Mutating an antibody Fv against a halobacterial output domain-containing protein

The surface covered by this antibody Fv, on an output domain-containing protein from Halobacteria, joined a short strand to a stretch of helix and several loops. The strand and helix presented a patch of valine and aromatic side chains, and the loops bordered it with acidic ones. Every structure here was computed, and every effect reflects a model's rating of the interface rather than a measurement.

Target sequence: MASADDDTEAVVFESAFDPTDGPVSLRVVEAVATFYEVESTDIDPLYSVIDSDALDALFDPSRTGRRLKGVVTFQYENVAVSVNGDGTIRLSDPA

Starting Fv: VH: EVQLQESGPSLVKPSQTLSLTCSVTGDSITSGFWNWIRKFPGNKLEYMGYIFSEGSTKYNPSLESRISITRDTSKNQYYLQLNSVTTEDTATYFCARIGIRGSITYWGQGTTLTVSS VL: QAVVTQESALTTSPGETVTLTCRSSTGAVTGGNYANWVQEKPDHLFTGLIGGTSNRIPGVPARFSGSLIGDKAALTITGAQTEDEAIYFCALWYSFLWVFGGGTKLTVL

Binder residues carry H: for the heavy chain or L: for the light chain, and target residues have no prefix. Numbering is sequential along each chain and follows no antibody scheme.

In the starting model, H:Phe33, H:Phe52, H:Ile100 and L:Phe96 surrounded Phe35, while H:Ile100, H:Arg101 and L:Tyr34 lay against Tyr36. Salt bridges joined H:Arg97 to Glu37, H:Arg101 to Glu77 and H:Lys58 to Asp93. Each candidate was built on the best design so far, the incumbent, and compared with it.

Candidate 1 was H:S56W/H:I104K/L:Y34M. H:Ser56 had hydrogen-bonded to the Val12 backbone, H:Ile104 had grazed Glu37, and L:Tyr34 had touched Tyr36 and hydrogen-bonded to Asn78. Predicted affinity rose, and this became the incumbent. H:Trp56 lay against Val12 and Glu14, L:Met34 against Tyr36 and Asn78, and H:Ser53 now reached Phe13, while H:Lys104 had no lasting contact. Added packing may have outweighed the lost hydrogen bonds, though no single mutation could be credited.

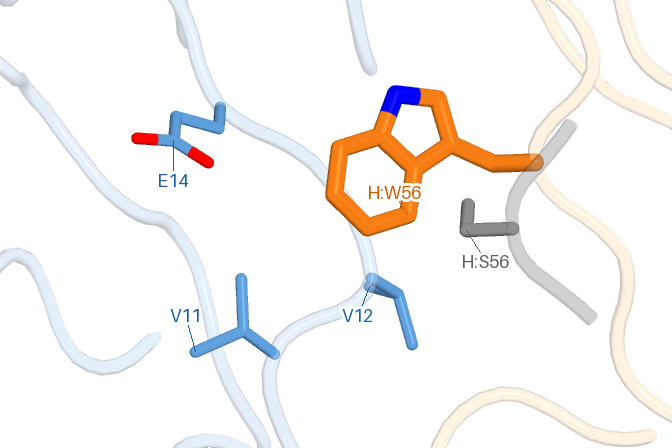
H:S56W beside Val11, Val12 and Glu14, with the old side chain gray, the new one orange and target residues blue. Throughout, dashed lines are the polar contacts of just the one model drawn; a bond that most other predictions lack is treated as absent in the text.

Candidate 2 carried H:F33Y/H:R97N/L:F96Y. H:Phe33 had rested on Phe35, H:Arg97 had paired with Glu37, and L:Phe96 had nestled among Val12, Phe35, Val79, Leu91, Ser92 and Asp93. The calculation strongly disfavored it. The binder could not be placed reliably, so new contacts were unknown. Losing the salt bridge and bringing hydroxyls to nonpolar contacts were both plausible costs.

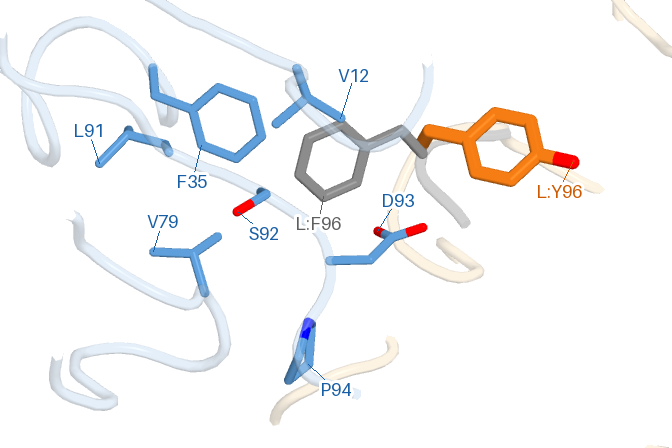
L:F96Y among Val12, Phe35, Val79, Leu91 and Asp93.

Candidate 3, H:I98H/H:R101A, changed the third heavy-chain loop, where H:Ile98 had brushed Glu37 and H:Arg101 had engaged Tyr36 and Glu77. It came out far behind in the prediction, with no dependable binding geometry. Alanine has neither arginine's reach nor its charge, which may have mattered, but the histidine could also have contributed.

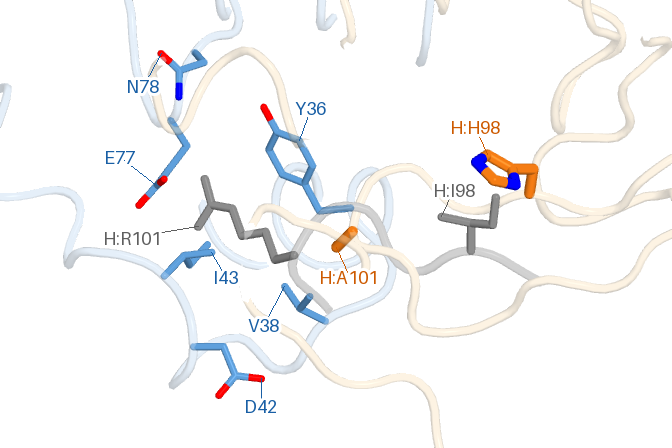
H:R101A and H:I98H with Tyr36, Val38, Glu77 and Asn78.

Candidate 4, H:R101L/L:F96R, replaced the same arginine beside Tyr36 and Glu77, along with the light-chain ring beside Val12 and Phe35. Predicted affinity fell sharply. The model settled on no clear complex. One likely penalty was a charged side chain in largely nonpolar surroundings, where shedding its water is costly.

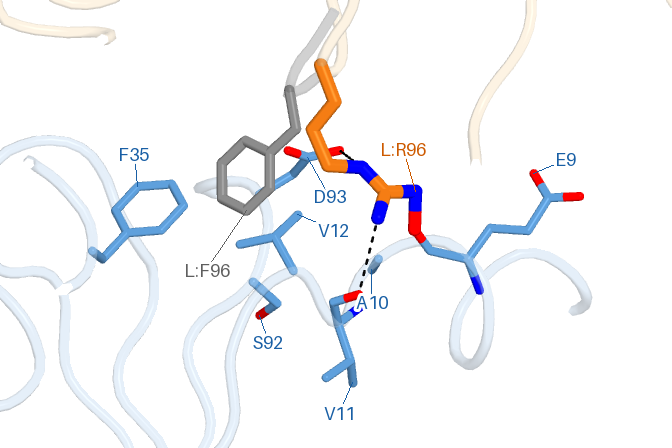
L:F96R with Glu9, Val12, Phe35 and Asp93.

Candidate 5 combined H:F52D/H:K58F/H:R97A. In the incumbent, H:Phe52 touched Phe13 and Phe35, H:Lys58 leaned on Val12, and H:Arg97 paired with Glu37. The set was predicted to be very harmful and left the binder's position uncertain. It added a carboxylate and removed two positive charges, which probably suited this acidic target poorly.

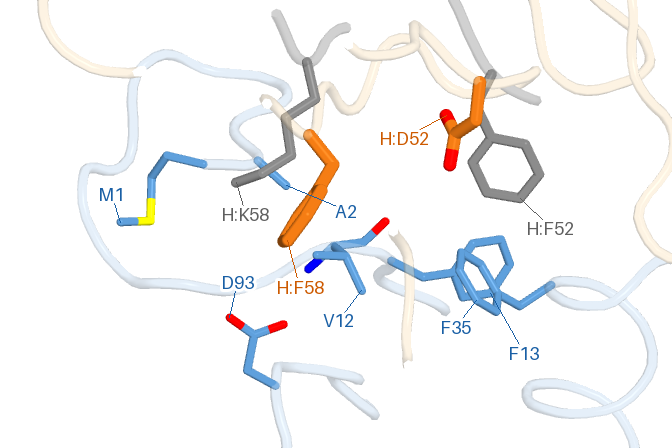
H:F52D and H:K58F near Val12, Phe13, Phe35 and Asp93.

Candidate 6, L:G32Y/L:S95Y, enlarged two small residues. L:Gly32 had skimmed Asn78, and L:Ser95 had hydrogen-bonded to Asp93. The pair was heavily disfavored by the calculation, and no trustworthy arrangement emerged. The rings may have crowded the target's loops, or the serine's bond may have been missed.

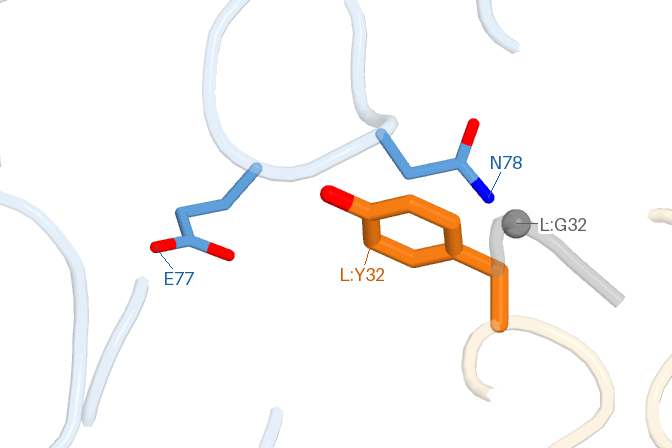
L:G32Y beside Glu77 and Asn78.

Candidate 7 was H:K58W/H:I98H, at the lysine against Val12 and the isoleucine just within reach of Glu37. Predicted affinity dropped steeply, and the complex was too uncertain to read. Both H:I98H and an aromatic replacement for H:Lys58 had now appeared twice in losing candidates, but neither had been tested alone.

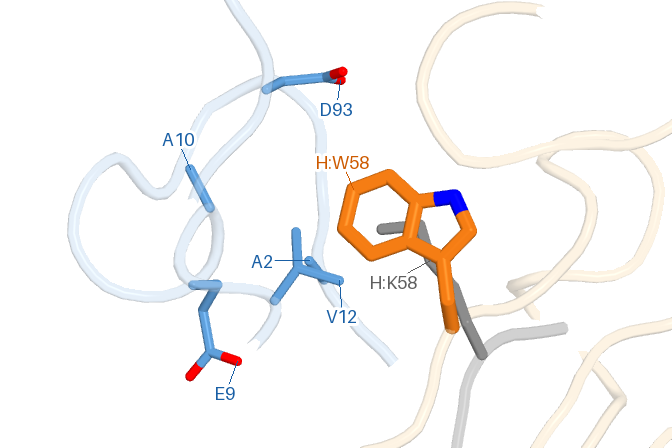
H:K58W with Glu9, Ala10, Val12 and Asp93.

Candidate 8 introduced H:S53D/H:I100L. H:Ser53 had touched Phe13, and H:Ile100 had spanned Phe35 and Tyr36. It finished far behind the incumbent in the prediction, without a reliable placement. A charge beside Phe13 could have been responsible, as could leucine's different branching against the two rings.

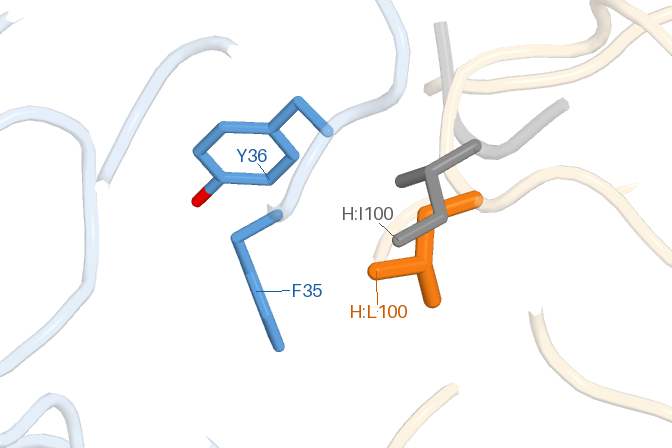
H:I100L beside Phe35 and Tyr36.

Candidate 9, H:R101K/L:G32Q, altered the arginine at Tyr36 and Glu77 and the glycine near Asn78. It was predicted to be harmless but no real help, so the incumbent stayed. H:Lys101 lay against Tyr36 and Val38 without the salt bridge. L:Gln32 met Asn78 through packing and a backbone hydrogen bond, while L:Met34 lost that residue. Either the Glu77 bridge was dispensable or the new contacts made up for it.

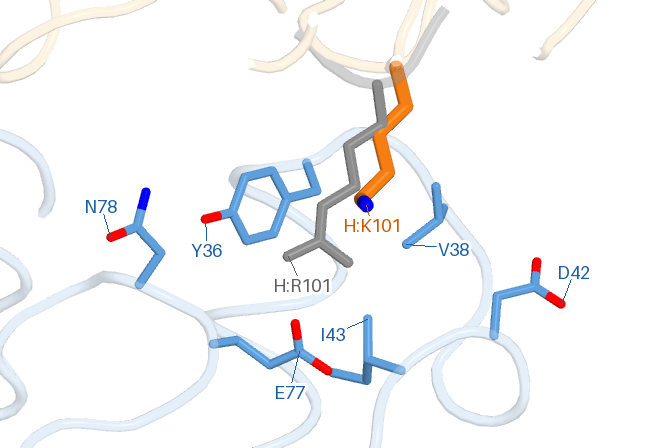
H:R101K with Tyr36, Val38, Asp42 and Glu77.

Candidate 10, H:G32P/L:G32F, replaced a glycine in each chain. H:Gly32 had made marginal contact with Glu37, and L:Gly32 with Asn78. The calculation disfavored it by a wide margin and gave no credible docking. Proline may have strained the heavy-chain loop. Alternatively, a rigid ring at L:32 may not have fitted where flexible glutamine had.

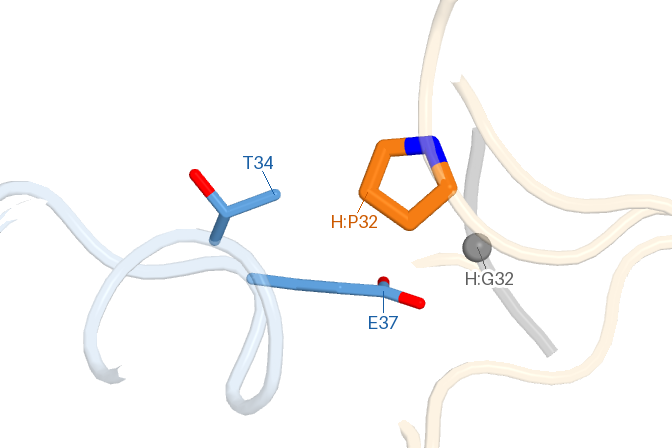
H:G32P near Thr34 and Glu37.

Candidate 11 was H:F33G/H:G102S/H:S103M. H:Phe33 had contacted Phe35, H:Gly102 had lacked a stable partner, and H:Ser103 had hydrogen-bonded to the Glu37 backbone. A large fall in predicted affinity followed. The H:Gly33 backbone and H:Ser102 both hydrogen-bonded to Glu37, but H:Met103 held nothing, H:Ser53 left Phe13 and L:Met34 left Asn78. The new polar bonds apparently could not repay the lost packing and the old serine's bond.

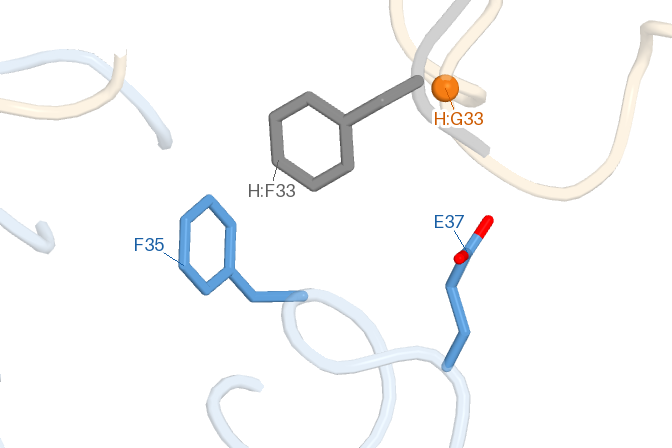
H:F33G beside Phe35 and Glu37.

Candidate 12 carried L:M34H/L:F96G. L:Met34 had touched Tyr36 and Asn78, and L:Phe96 had filled the site lined by Val12, Phe35, Val79 and Leu91 through Asp93. It came out ahead in the prediction and became the incumbent. L:His34 kept Tyr36 and L:Gly96 only grazed Val12, but L:Trp93 now lay on Val12 and Phe35. H:Lys58 gained a hydrogen bond to the Val11 backbone, while H:Phe52 lost Phe35, H:Ser53 lost Phe13 and H:Trp56 lost Val12. Glycine, unlike tyrosine or arginine, may have made room for the tryptophan to take over, although the histidine's share was not separated.

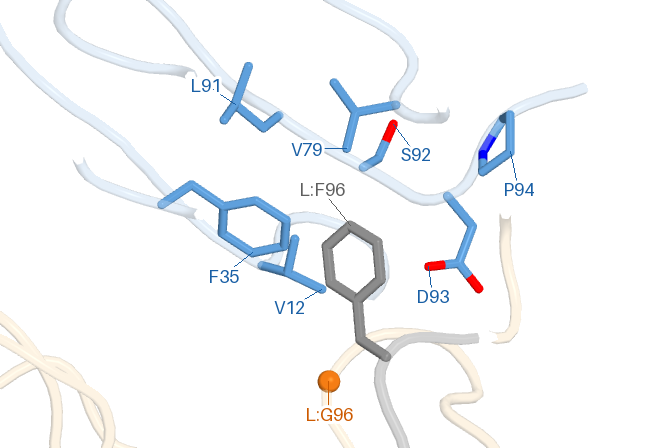
L:F96G among Val12, Phe35, Val79, Leu91 and Asp93.

Candidate 13 was H:G32L/H:F52I. H:Gly32 had sat at the fringe of Glu37, and H:Phe52 by now touched only Phe13. The calculation favored it, and both mutations were carried forward. H:Leu32 lay across Phe13 and Phe35, H:Ile52 had no persistent contact, and H:Lys58 lost its bond to Val11. Coverage of the aromatic patch seemed to have passed from the second heavy-chain loop to the first, where leucine could reach both rings.

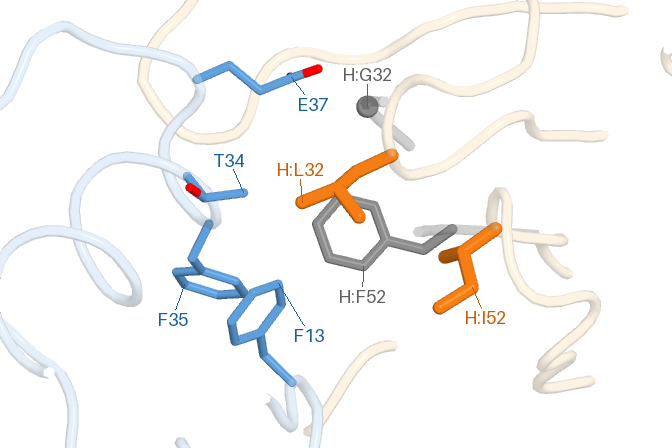
H:G32L and H:F52I with Phe13, Thr34, Phe35 and Glu37.

Candidate 14, H:F33G/H:Y50T, exchanged two aromatics, H:Phe33 on Phe35 and H:Tyr50 at the edge of Val12. It was predicted to be severely harmful. The binder sat differently, with both new residues only brushing Glu37. Together with candidate 11, this suggested that H:Phe33 helped seat the binder.

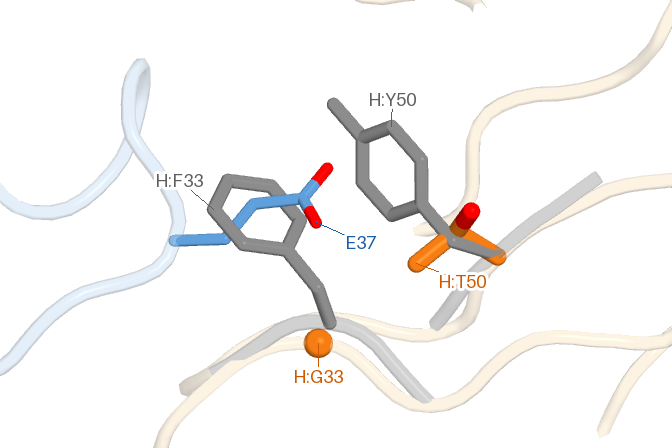
H:F33G and H:Y50T near Glu37, with the old binder laid onto the new pose.

Candidate 15, H:W56S/L:G31T, restored the original serine where H:Trp56 no longer had a regular partner, and replaced a glycine that skirted Asn78. Predicted affinity fell a long way. L:Thr31 hydrogen-bonded to Asn78, and H:Ser56 made no lasting contact. These contacts did not explain the loss.

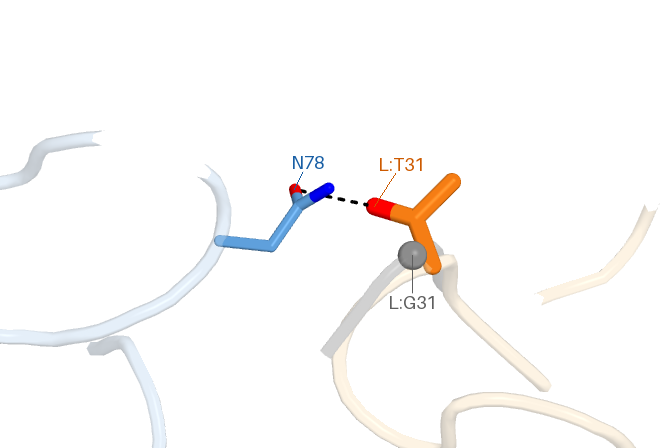
L:G31T beside Asn78.

Candidate 16 combined H:L32I/H:R101T/L:G31Q. H:Leu32 had covered Phe13 and Phe35, H:Arg101 had engaged Tyr36 and Glu77, and L:Gly31 had grazed Asn78. It came out behind in the prediction. H:Ile32 touched Phe13, Thr34 and Glu37 but missed Phe35, H:Thr101 kept only Tyr36, and L:Gln31 found no stable partner. H:Tyr50, H:Ile52 and H:Glu54 gained contacts with Val12, Phe13 and Ser15 respectively, while H:Ser103 lost Glu37 and L:His34 lost Tyr36. Contact gained along the strand seemed a poor trade for that lost around the helix and at Glu77.

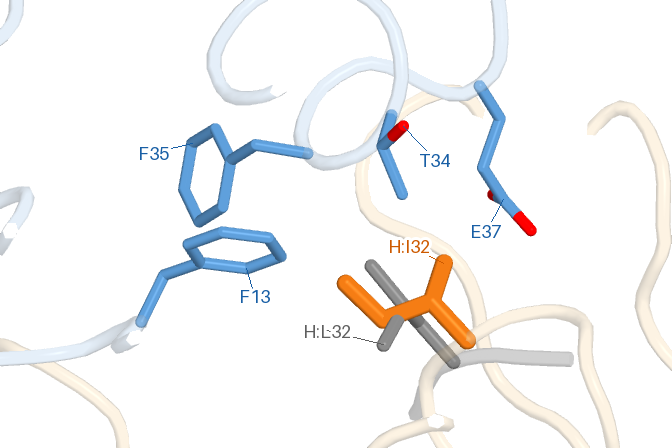
H:L32I with Phe13, Thr34, Phe35 and Glu37.

Candidate 17, H:R97L/L:G31F, changed the arginine paired with Glu37 and the same glycine near Asn78. The calculation strongly disfavored it. Neither new side chain engaged the target consistently, although H:Leu32 gained packing and a backbone hydrogen bond with Glu37, and H:Tyr50 bonded to the Val12 backbone. The missing salt bridge was a likely cause, but every candidate that replaced L:Gly31 had also lost ground.

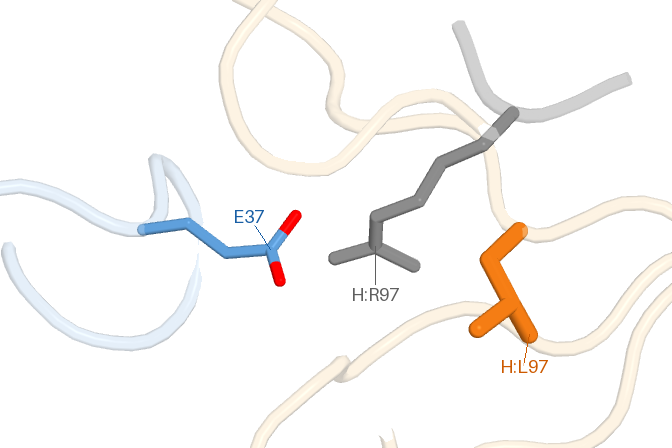
H:R97L beside Glu37.

The best design was candidate 13, which had accumulated H:G32L/H:F52I/H:S56W/H:I104K/L:Y34H/L:F96G. Its predicted affinity was far above that of the starting Fv, and its interface was modelled with confidence.

Final Fv: VH: EVQLQESGPSLVKPSQTLSLTCSVTGDSITSLFWNWIRKFPGNKLEYMGYIISEGWTKYNPSLESRISITRDTSKNQYYLQLNSVTTEDTATYFCARIGIRGSKTYWGQGTTLTVSS VL: QAVVTQESALTTSPGETVTLTCRSSTGAVTGGNHANWVQEKPDHLFTGLIGGTSNRIPGVPARFSGSLIGDKAALTITGAQTEDEAIYFCALWYSGLWVFGGGTKLTVL

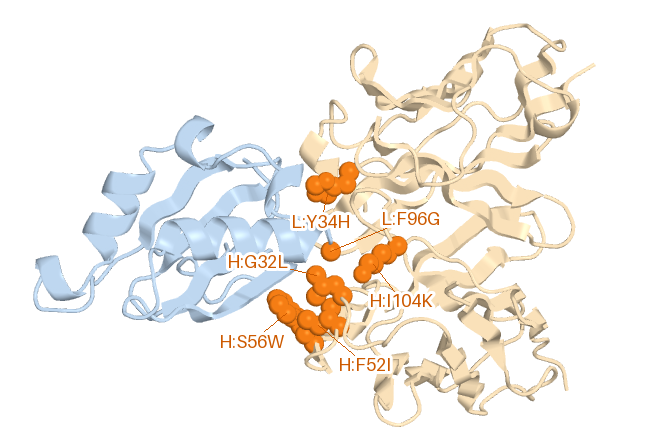
The whole final complex, with the target pale blue, the binder pale orange and side chains that differ from the start as orange spheres.

The predictions favored nonpolar cover over Val12, Phe13, Phe35 and Tyr36. That came from leucine at H:32 across Phe13 and Phe35, phenylalanine at H:33 on Phe35, and isoleucine at H:100 across Phe35 and Tyr36. On the light chain, histidine at L:34 met Tyr36, and tryptophan at L:93 covered Val12 and Phe35, with glycine nearby at L:96.

Around that patch, they favored positive charges and hydrogen-bond donors facing the acidic loops. H:Arg97 paired with Glu37, H:Ser103 and H:Lys58 bonded to the backbones of Glu37 and Glu9, and L:Trp93 and L:Ser95 bonded to Asp93. A long, basic side chain suited H:101 beside Tyr36, where arginine also reached Glu77 and lysine was tolerated alongside L:G32Q.

Because mutations always came in groups, the changes to avoid were inferred from combinations. The predictions went against removing H:Phe33 or H:Arg97, neutralizing H:101, adding acids near Phe13, placing aromatics at H:58 or L:32, putting tyrosine or arginine at L:96, and replacing L:Gly31. They favored keeping the aromatic patch covered and Glu37 paired over collecting extra hydrogen bonds.